The binder covers a patch near the C-terminus of the nucleoside-triphosphatase DRN45_01370: a glutamate-rich helix, the isoleucine-bearing strands beside it, and nearby loops. The binder itself is an antibody Fv. All structures and binding effects here come from computation rather than measurement.

Target sequence: MNILLTGKPRIGKTTIIKKVVKDLKDVGGFYTEEIGDGYRKGFRIITLDGREGVLAHMGIKSRYRVGKYGVNIEDLENIAVKSVEESLDKDIIVIDEIGKMEIFSEKFRNTLEKALDTGKVLGTIMKKSNYFADKVKSRKDVEIIPVEESNRDMLIEEIKETLNQKNLKHRT

Starting Fv: VH: EVTLKESGPALVKPTQTLTLTCTFSGFSMSEGMVNIGWIRQPPGKALEWLANIGSLDGKYYNPSLKNRLTISKDTSKNQVVLTMTNMDPVDTATYYCARFRLTRVDVWGQGTMVTVSS VL: DIQMTQSPSSLSASVGDRVTITCLASEDIHDALAWYQQKPGKAPKLLIYATSKLESGVPSRFSGSGSGTDYTLTISSLQPEDFATYYCQQALRRPLTFGGGTKVEIK

Here is the predicted structure of the unmutated complex.
Amino acid sequence: MNILLTGKPRIGKTTIIKKVVKDLKDVGGFYTEEIGDGYRKGFRIITLDGREGVLAHMGIKSRYRVGKYGVNIEDLENIAVKSVEESLDKDIIVIDEIGKMEIFSEKFRNTLEKALDTGKVLGTIMKKSNYFADKVKSRKDVEIIPVEESNRDMLIEEIKETLNQKNLKHRT
Amino acid sequence: EVTLKESGPALVKPTQTLTLTCTFSGFSMSEGMVNIGWIRQPPGKALEWLANIGSLDGKYYNPSLKNRLTISKDTSKNQVVLTMTNMDPVDTATYYCARFRLTRVDVWGQGTMVTVSS
Amino acid sequence: DIQMTQSPSSLSASVGDRVTITCLASEDIHDALAWYQQKPGKAPKLLIYATSKLESGVPSRFSGSGSGTDYTLTISSLQPEDFATYYCQQALRRPLTFGGGTKVEIK
Repeated sequence: MNILLTGKPRIGKTTIIKKVVKDLKDVGGFYTEEIGDGYRKGFRIITLDGREGVLAHMGIKSRYRVGKYGVNIEDLENIAVKSVEESLDKDIIVIDEIGKMEIFSEKFRNTLEKALDTGKVLGTIMKKSNYFADKVKSRKDVEIIPVEESNRDMLIEEIKETLNQKNLKHRT
Repeated sequence: EVTLKESGPALVKPTQTLTLTCTFSGFSMSEGMVNIGWIRQPPGKALEWLANIGSLDGKYYNPSLKNRLTISKDTSKNQVVLTMTNMDPVDTATYYCARFRLTRVDVWGQGTMVTVSS
Repeated sequence: DIQMTQSPSSLSASVGDRVTITCLASEDIHDALAWYQQKPGKAPKLLIYATSKLESGVPSRFSGSGSGTDYTLTISSLQPEDFATYYCQQALRRPLTFGGGTKVEIK
């Protein structure tokens, strides 16, 4: 079963994922973080094994744009997508975020479908409707979980219980 | 096939402690997104969530009853046990064992009726 | 705690009728809503989760919709086996809370 968190920007989705996977050893993939001190200039890619890239930035000229941010397709595909490809046999595959920027890449979309087929994805997905994101949300092997301030602590504990159950199944 | 079966006394006197056992089969608590818990239904009234326990011994209680409830498990016997102290006639209900997938119930036990009276 | 209010508390309908049951949450529950069917003398059974996702083995005449605080269960063509009480449940956070139920009686 794949678990995808949804909710407003800055509600704490990435923080939930980081807290859940902190003590697990067989985890791969990537998450994204904002670039900027007090104002958002863009987004960076950080893989679970420590590689870094730029997902999007105000200073990037690209055919692929979301608002004022140009998308760095090269880093998206060579760092973020690559980290997911390398993690298809791991216990947990982190994909943060399945969003407008990432969906521009056909390589991302194809690799995401392979990752979801394993049933091991823990990630985030854009709340707003998008034809590809809606296809992902409609999958029978995907659980969409809304994140709010009032349920964040509960979700950390629920997801830890679920993932540790999966890890125990694979130990022998 | 997945089954949950409740066992315990049908009659309890006020102030006594109720102990209910849920015996489950057809699945393991180590399967993903699965907790075992308890829900009660007073005659002709709405359902009320009581408690959950996970495979990693995470325990969660309804705050309105938290000082009266204890939930535990014995995974070697496929059992979950609920203890509820200081029973009162208002606690008369059918008590269900339930399998939770996250926060929804996907499998219910048949229920056991517990009457609290002098 | 999130209070769930169902309406109507009971209804009578004929086989073949379209039946609609409403569930109101005291705050936005962000589509985290489940529906259960309970037949007399039996345990509840999950019908729908996440507002509109149909549980495996549930007939397609059952559907769910809604958003925010307002949610609806619809039975598109009522069948004799649909005589039951229906409950909604918010699944956003603990304590998990249920609606008061809607009893569907077949004429």

H: and L: mark the binder's heavy and light chains, and residues without a prefix belong to the target. Numbering runs sequentially along each chain instead of following an antibody scheme.

At the start, CDR-H2 lies along the helix at E157, E161, N164 and Q165. H:M33 and H:L102 reach the strands at I3 and I145, respectively, while H:R104 pairs with E143 and L:R94 with E158. Each mutant is built on the running best, which is initially this starting design.

Engineered into the running best, H:G58L is predicted to loosen binding greatly. This CDR-H2 glycine makes a backbone hydrogen bond to E161. Leucine adds bulk and restricts the backbone, but the mutant cannot be placed reliably on the target, so the cause is unclear.

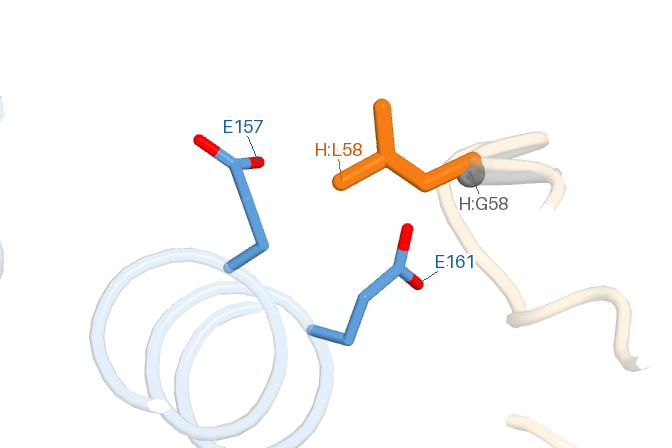
H:G58L laid onto the earlier design's pose near E157 and E161, with the old side chain gray, the new one orange and target residues blue. Here and below, any dashes link polar atoms that lie close in one sampled model; the text follows the consensus of the predictions, so the two can differ.

The mutant combining H:M29L, H:N35R and H:G58L outperforms the running best in predicted binding. In CDR-H1, H:L29 gives up a backbone hydrogen bond to Q165, and H:R35 trades the asparagine's hydrogen bond to E158 for a salt bridge with E161. H:L58 keeps the backbone bond to E161 and rests against E157 and E161, while H:M33 gains I145. A long cation plausibly suits this acidic helix, though its share is not isolated, and the leucine's effect appears to depend on its company. All three replacements are carried forward.

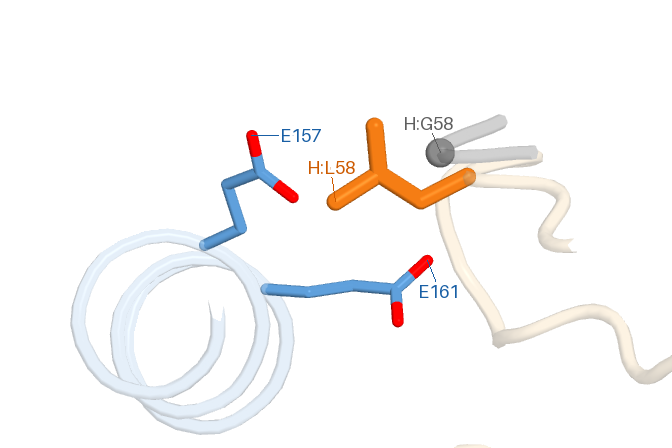
H:G58L with target residues E157 and E161.

For the binder carrying L:R93N, the modelled association is on par with the running best. Asparagine keeps this CDR-L3 position's hydrogen bond to S150 without the arginine's packing, and H:Y60 shifts from E157 to M154. A smaller polar group seems sufficient here, but with no gain, L:R93 stays.

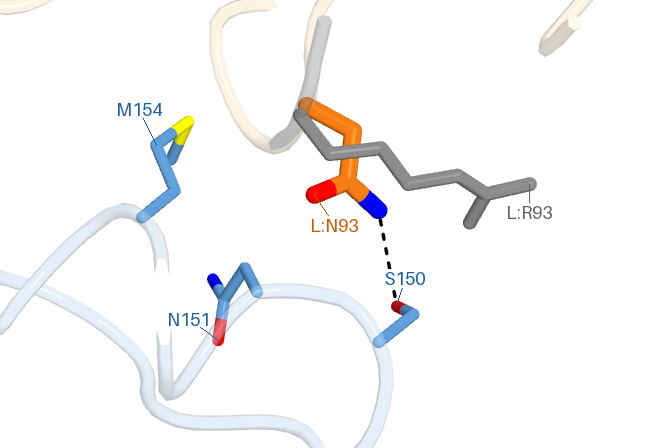
L:R93N with target residues S150, N151 and M154.

The computed interaction of the H:R104K mutant loses strength against the running best. The CDR-H3 arginine forms a salt bridge with E143, whereas lysine finds no lasting partner, and neighbouring H:T103 leaves M154. Since the charge is unchanged, arginine's reach and broad guanidinium group probably matter.

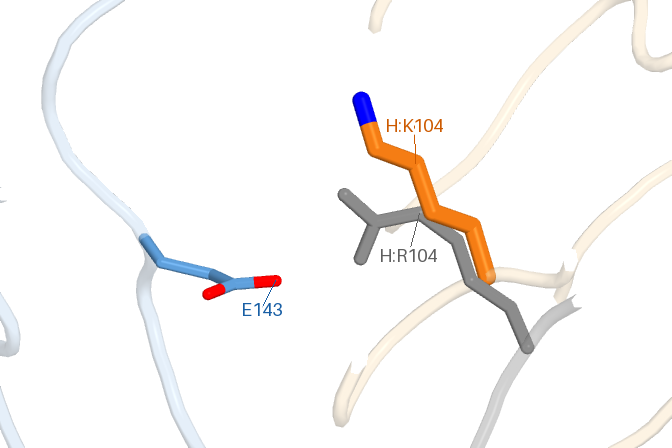
H:R104K with target residue E143.

Introduced together, H:M33F, H:R35L and H:L56S are expected to loosen binding. H:F33 retains the methionine's contacts with I3 and I145 and reaches E158 and I159. However, H:L35 cannot form the salt bridge to E161, and H:S56 adds a hydrogen bond to E161 while giving up packing against Q165. The losses along the helix may outweigh whatever the ring adds.

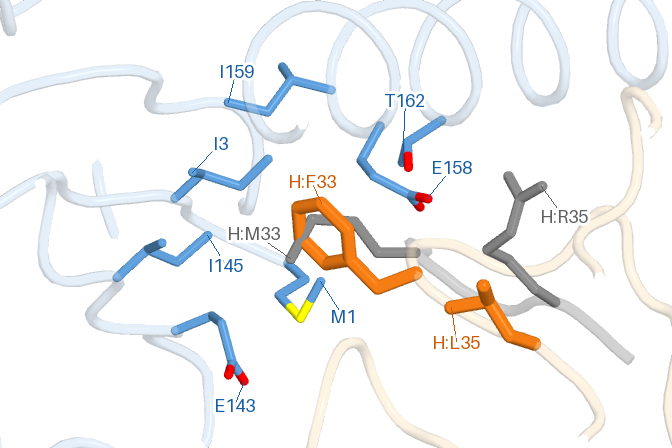
H:M33F and H:R35L with target residues M1, I3, E143, I145, E158, I159 and T162.

The H:Y60H mutant's predicted binding far outperforms the running best. Tyrosine packs against E157 and hydrogen-bonds to it, while histidine only grazes E157 and E158, so its own contacts do not explain the gain. Elsewhere, H:R35 moves its salt bridge from E161 to E158, bonds to the E158 backbone and lies against E161. The smaller ring may let that arginine settle more favorably. H:Y60H is carried forward.

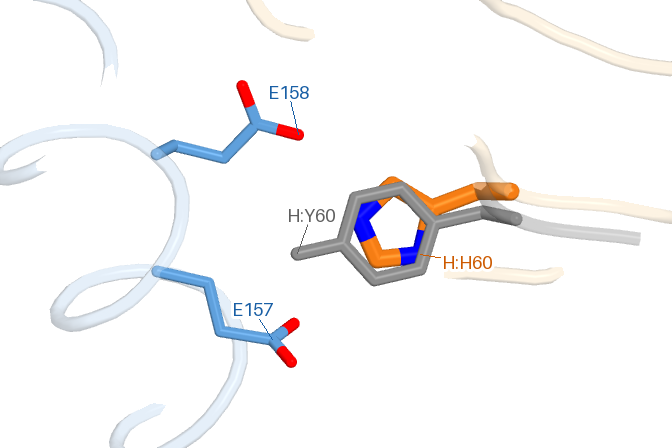
H:Y60H with target residues E157 and E158.

With H:G54P, the modelled association is strongly disfavored relative to the running best. Glycine only brushes E161, and proline packs against it, but H:L58 loses contact with E158. Proline's constrained backbone may distort CDR-H2 at a cost that the new contact cannot repay.

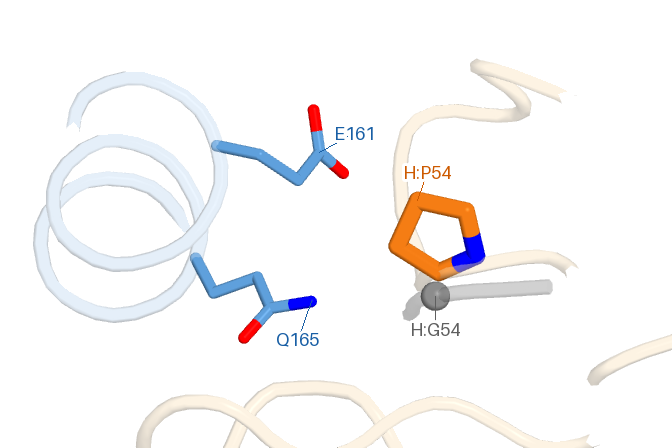
H:G54P with target residues E161 and Q165.

The interaction made by the H:L56V, H:L58I and L:R94K mutant is predicted to lose much of its strength. In the running best, the two leucines cover the helix from E157 to L168, and L:R94 touches M154 and pairs with E158. The mutant has no dependable pose to compare. Beta-branched side chains might fit the loop poorly, but their effect cannot be separated from the lysine's.

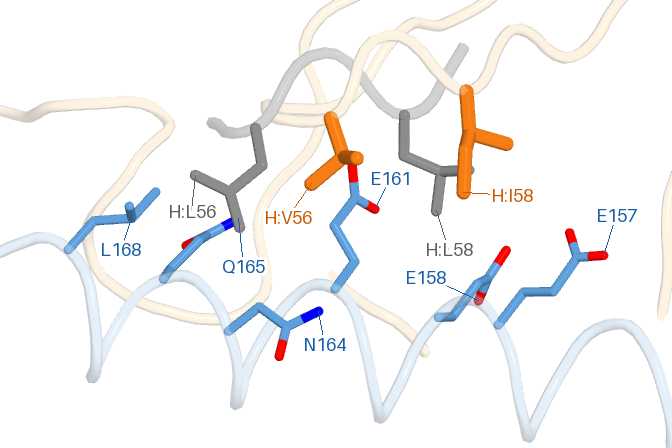
H:L56V and H:L58I with target residues E157, E158, E161, N164, Q165 and L168.

Built into the running best, H:G32H, H:G54E and H:L56N sharply loosen computed binding. Both glycines sit within grazing distance of the target, and H:L56 lies against E161, N164, Q165 and L168. Where the mutant sits is uncertain, so crowding at the glycine positions and repulsion between H:E54 and E161 remain conjectures.

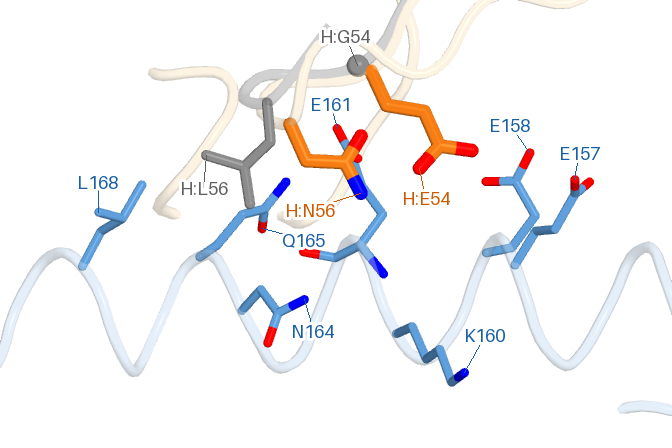
H:L56N and H:G54E laid onto the earlier design's pose, with target residues E157, E158, K160, E161, N164, Q165 and L168.

The mutant with H:S30G, H:L102R and H:R104F underperforms the running best by a wide predicted margin. H:S30 is peripheral, but H:L102 packs against I145 and E158, and H:R104 supplies the bridge to E143. No trustworthy pose emerges. Putting a charge beside an isoleucine while removing a glutamate's partner plausibly mismatches both sites.

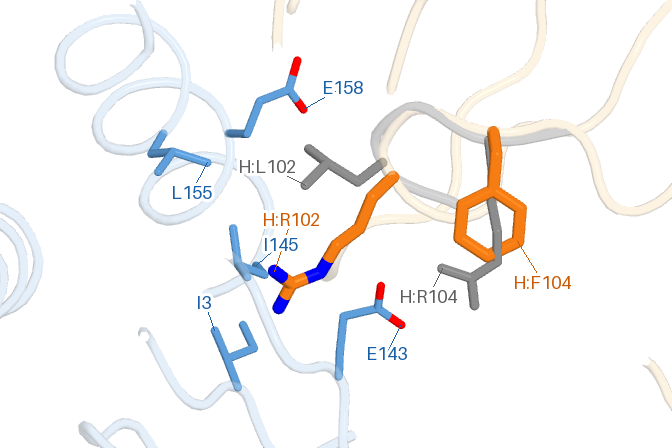
H:L102R and H:R104F laid onto the earlier design's pose, with target residues I3, E143, I145, L155 and E158.

For the binder carrying H:S55K, association is predicted to be disfavored relative to the running best. Serine hydrogen-bonds to Q165 and, through its backbone, to E161. Lysine keeps only the packing against Q165. Even beside an acidic helix, added positive charge seems a poor exchange for well-placed hydrogen bonds.

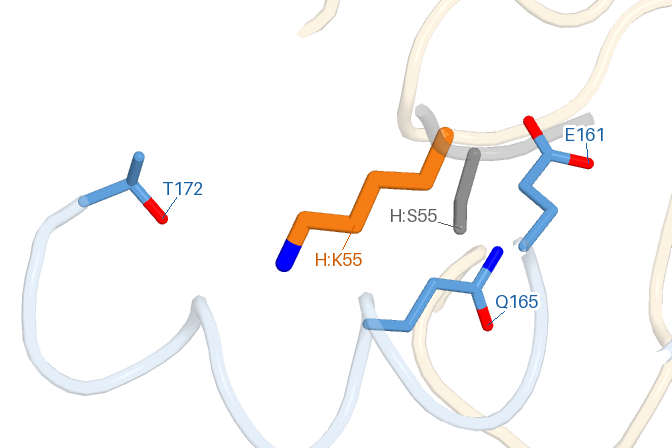
H:S55K with target residues E161, Q165 and T172.

The modelled interaction of the H:M33G, H:L102I and L:D31V mutant loses strength against the running best. H:G33 makes a main-chain hydrogen bond with E161 but abandons the methionine's packing against I3, I145 and E158. H:I102 keeps the leucine's contacts and adds I159, while neither L:D31 nor L:V31 engages the target steadily. The missing methionine is a likely cause, although H:R35 and H:S55 also lose hydrogen bonds.

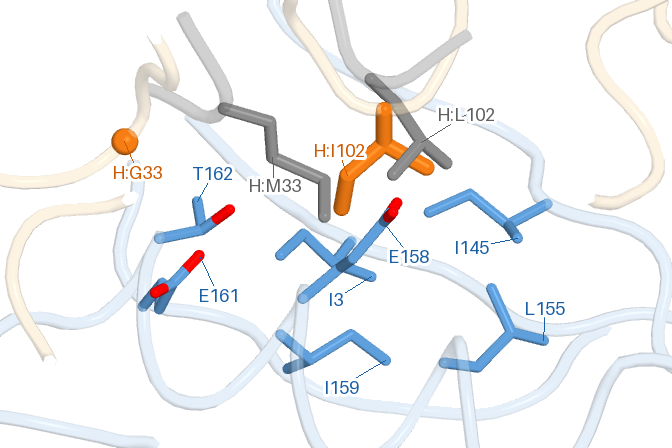
H:L102I and H:M33G with target residues I3, I145, L155, E158, I159, E161 and T162.

Engineered into the running best, H:L102Y is expected to loosen binding greatly. Tyrosine retains I145 and E158 and adds L155, but H:T103 leaves M154, and H:S55 loses its backbone bond to E161. The ring or its hydroxyl may be awkward in this partly hydrophobic site, though the contacts hardly account for so large a drop.

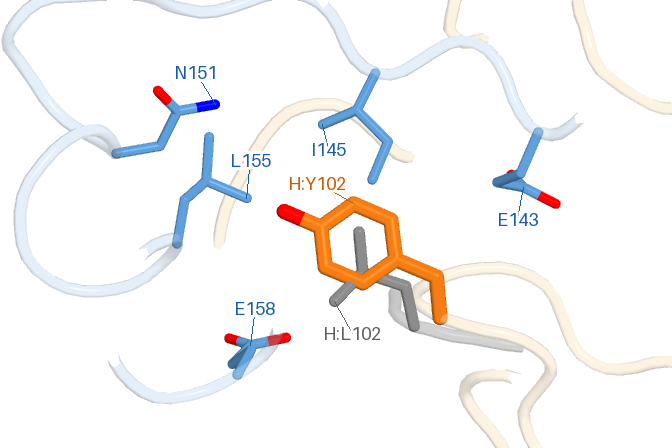
H:L102Y with target residues E143, I145, N151, L155 and E158.

Computed binding for the H:E31H, H:L56H and H:L58Y mutant falls far below the running best. H:E31 only skims Q165, whereas the leucines provide much of CDR-H2's packing on the helix. Rigid rings may fit there less well, but the mutant's placement is too uncertain to tell.

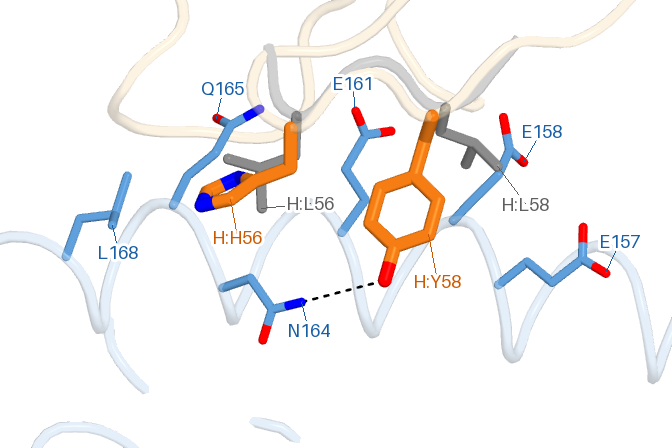
H:L56H and H:L58Y with target residues E157, E158, E161, N164, Q165 and L168.

For the binder carrying L:R94Y, the predicted association is favored over the running best. Tyrosine keeps the packing against M154 and replaces the salt bridge to E158 with a hydrogen bond. H:H60 now bonds to E158 as well, and H:M33 reaches M1. With H:R35 already pairing with E158, a neutral donor may suit that glutamate better than another arginine. L:R94Y is carried forward.

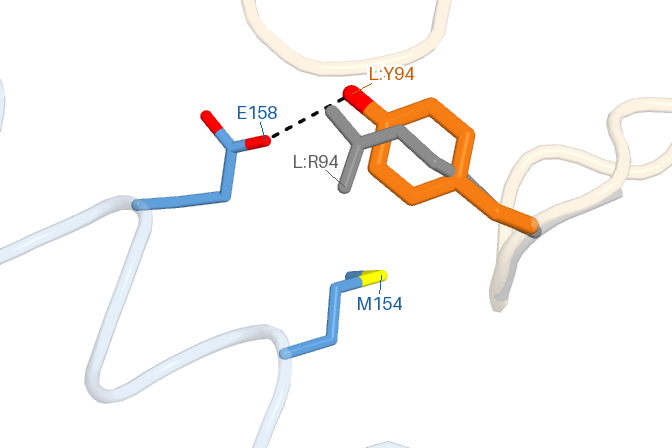
L:R94Y with target residues M154 and E158.

The modelled interaction of the H:E31D, H:L56Q and H:L102F mutant keeps roughly the strength of the running best. H:D31 stays marginal, and H:Q56 preserves the backbone bond to E161 and the packing against E161 and N164, though not Q165. H:F102 adds M154 and L155 to the leucine's contacts. This hints that tyrosine's difficulty at that position lies in its hydroxyl, but the surrounding sequence differs too. These replacements are not kept.

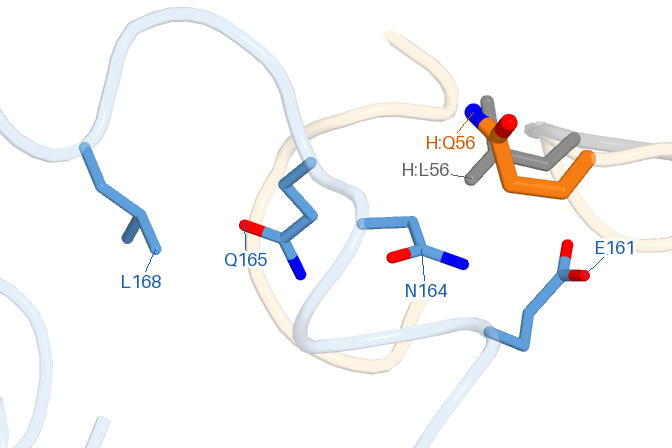
H:L56Q with target residues E161, N164, Q165 and L168.

The best design overall carries H:M29L, H:N35R, H:G58L, H:Y60H and L:R94Y. It is predicted to bind far better than the start, and its interface is modelled with confidence.

Final Fv: VH: EVTLKESGPALVKPTQTLTLTCTFSGFSLSEGMVRIGWIRQPPGKALEWLANIGSLDLKHYNPSLKNRLTISKDTSKNQVVLTMTNMDPVDTATYYCARFRLTRVDVWGQGTMVTVSS VL: DIQMTQSPSSLSASVGDRVTITCLASEDIHDALAWYQQKPGKAPKLLIYATSKLESGVPSRFSGSGSGTDYTLTISSLQPEDFATYYCQQALRYPLTFGGGTKVEIK

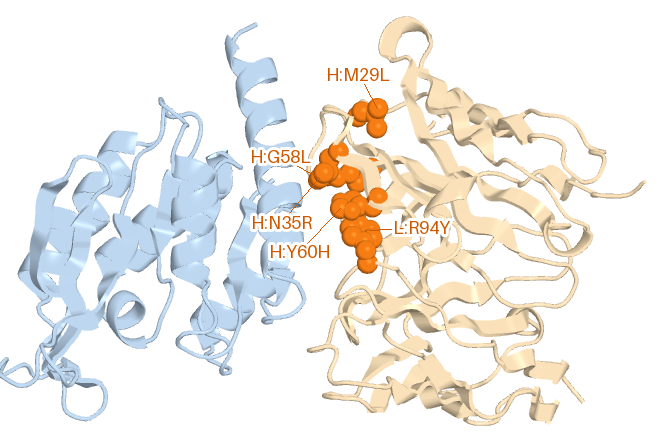
The final complex, with the target pale blue, the binder pale orange and side chains that differ from the start as orange spheres.

Along the acidic helix, the predictions favor a well-placed cation supported by neutral hydrogen-bonding groups. H:R35 pairs with E158 and also contacts E161 and T162, while H:H60 and L:Y94 bond to E158, the tyrosine also covering M154. In CDR-H2 they favor flexible H:G54, small polar H:S55, and backbone bonds to E161 from H:S55 and H:L56. Leucines supply the packing at H:56 and H:58, with the caveat that H:L58 is favored only after arriving alongside H:L29 and H:R35.

Toward the strands, the models prefer hydrophobic side chains at H:33 and H:102 to cover I3 and I145, and arginine at H:104 to reach E143. They tolerate asparagine at L:93 and, in combination, glutamine at H:56 and phenylalanine at H:102. They argue against proline at H:54, lysine at H:55 or H:104, and tyrosine at H:102. Less certainly, because these changes come in groups, they also discourage stripping the side chain from H:33, charging H:102, or swapping the CDR-H2 leucines for beta-branched or aromatic residues.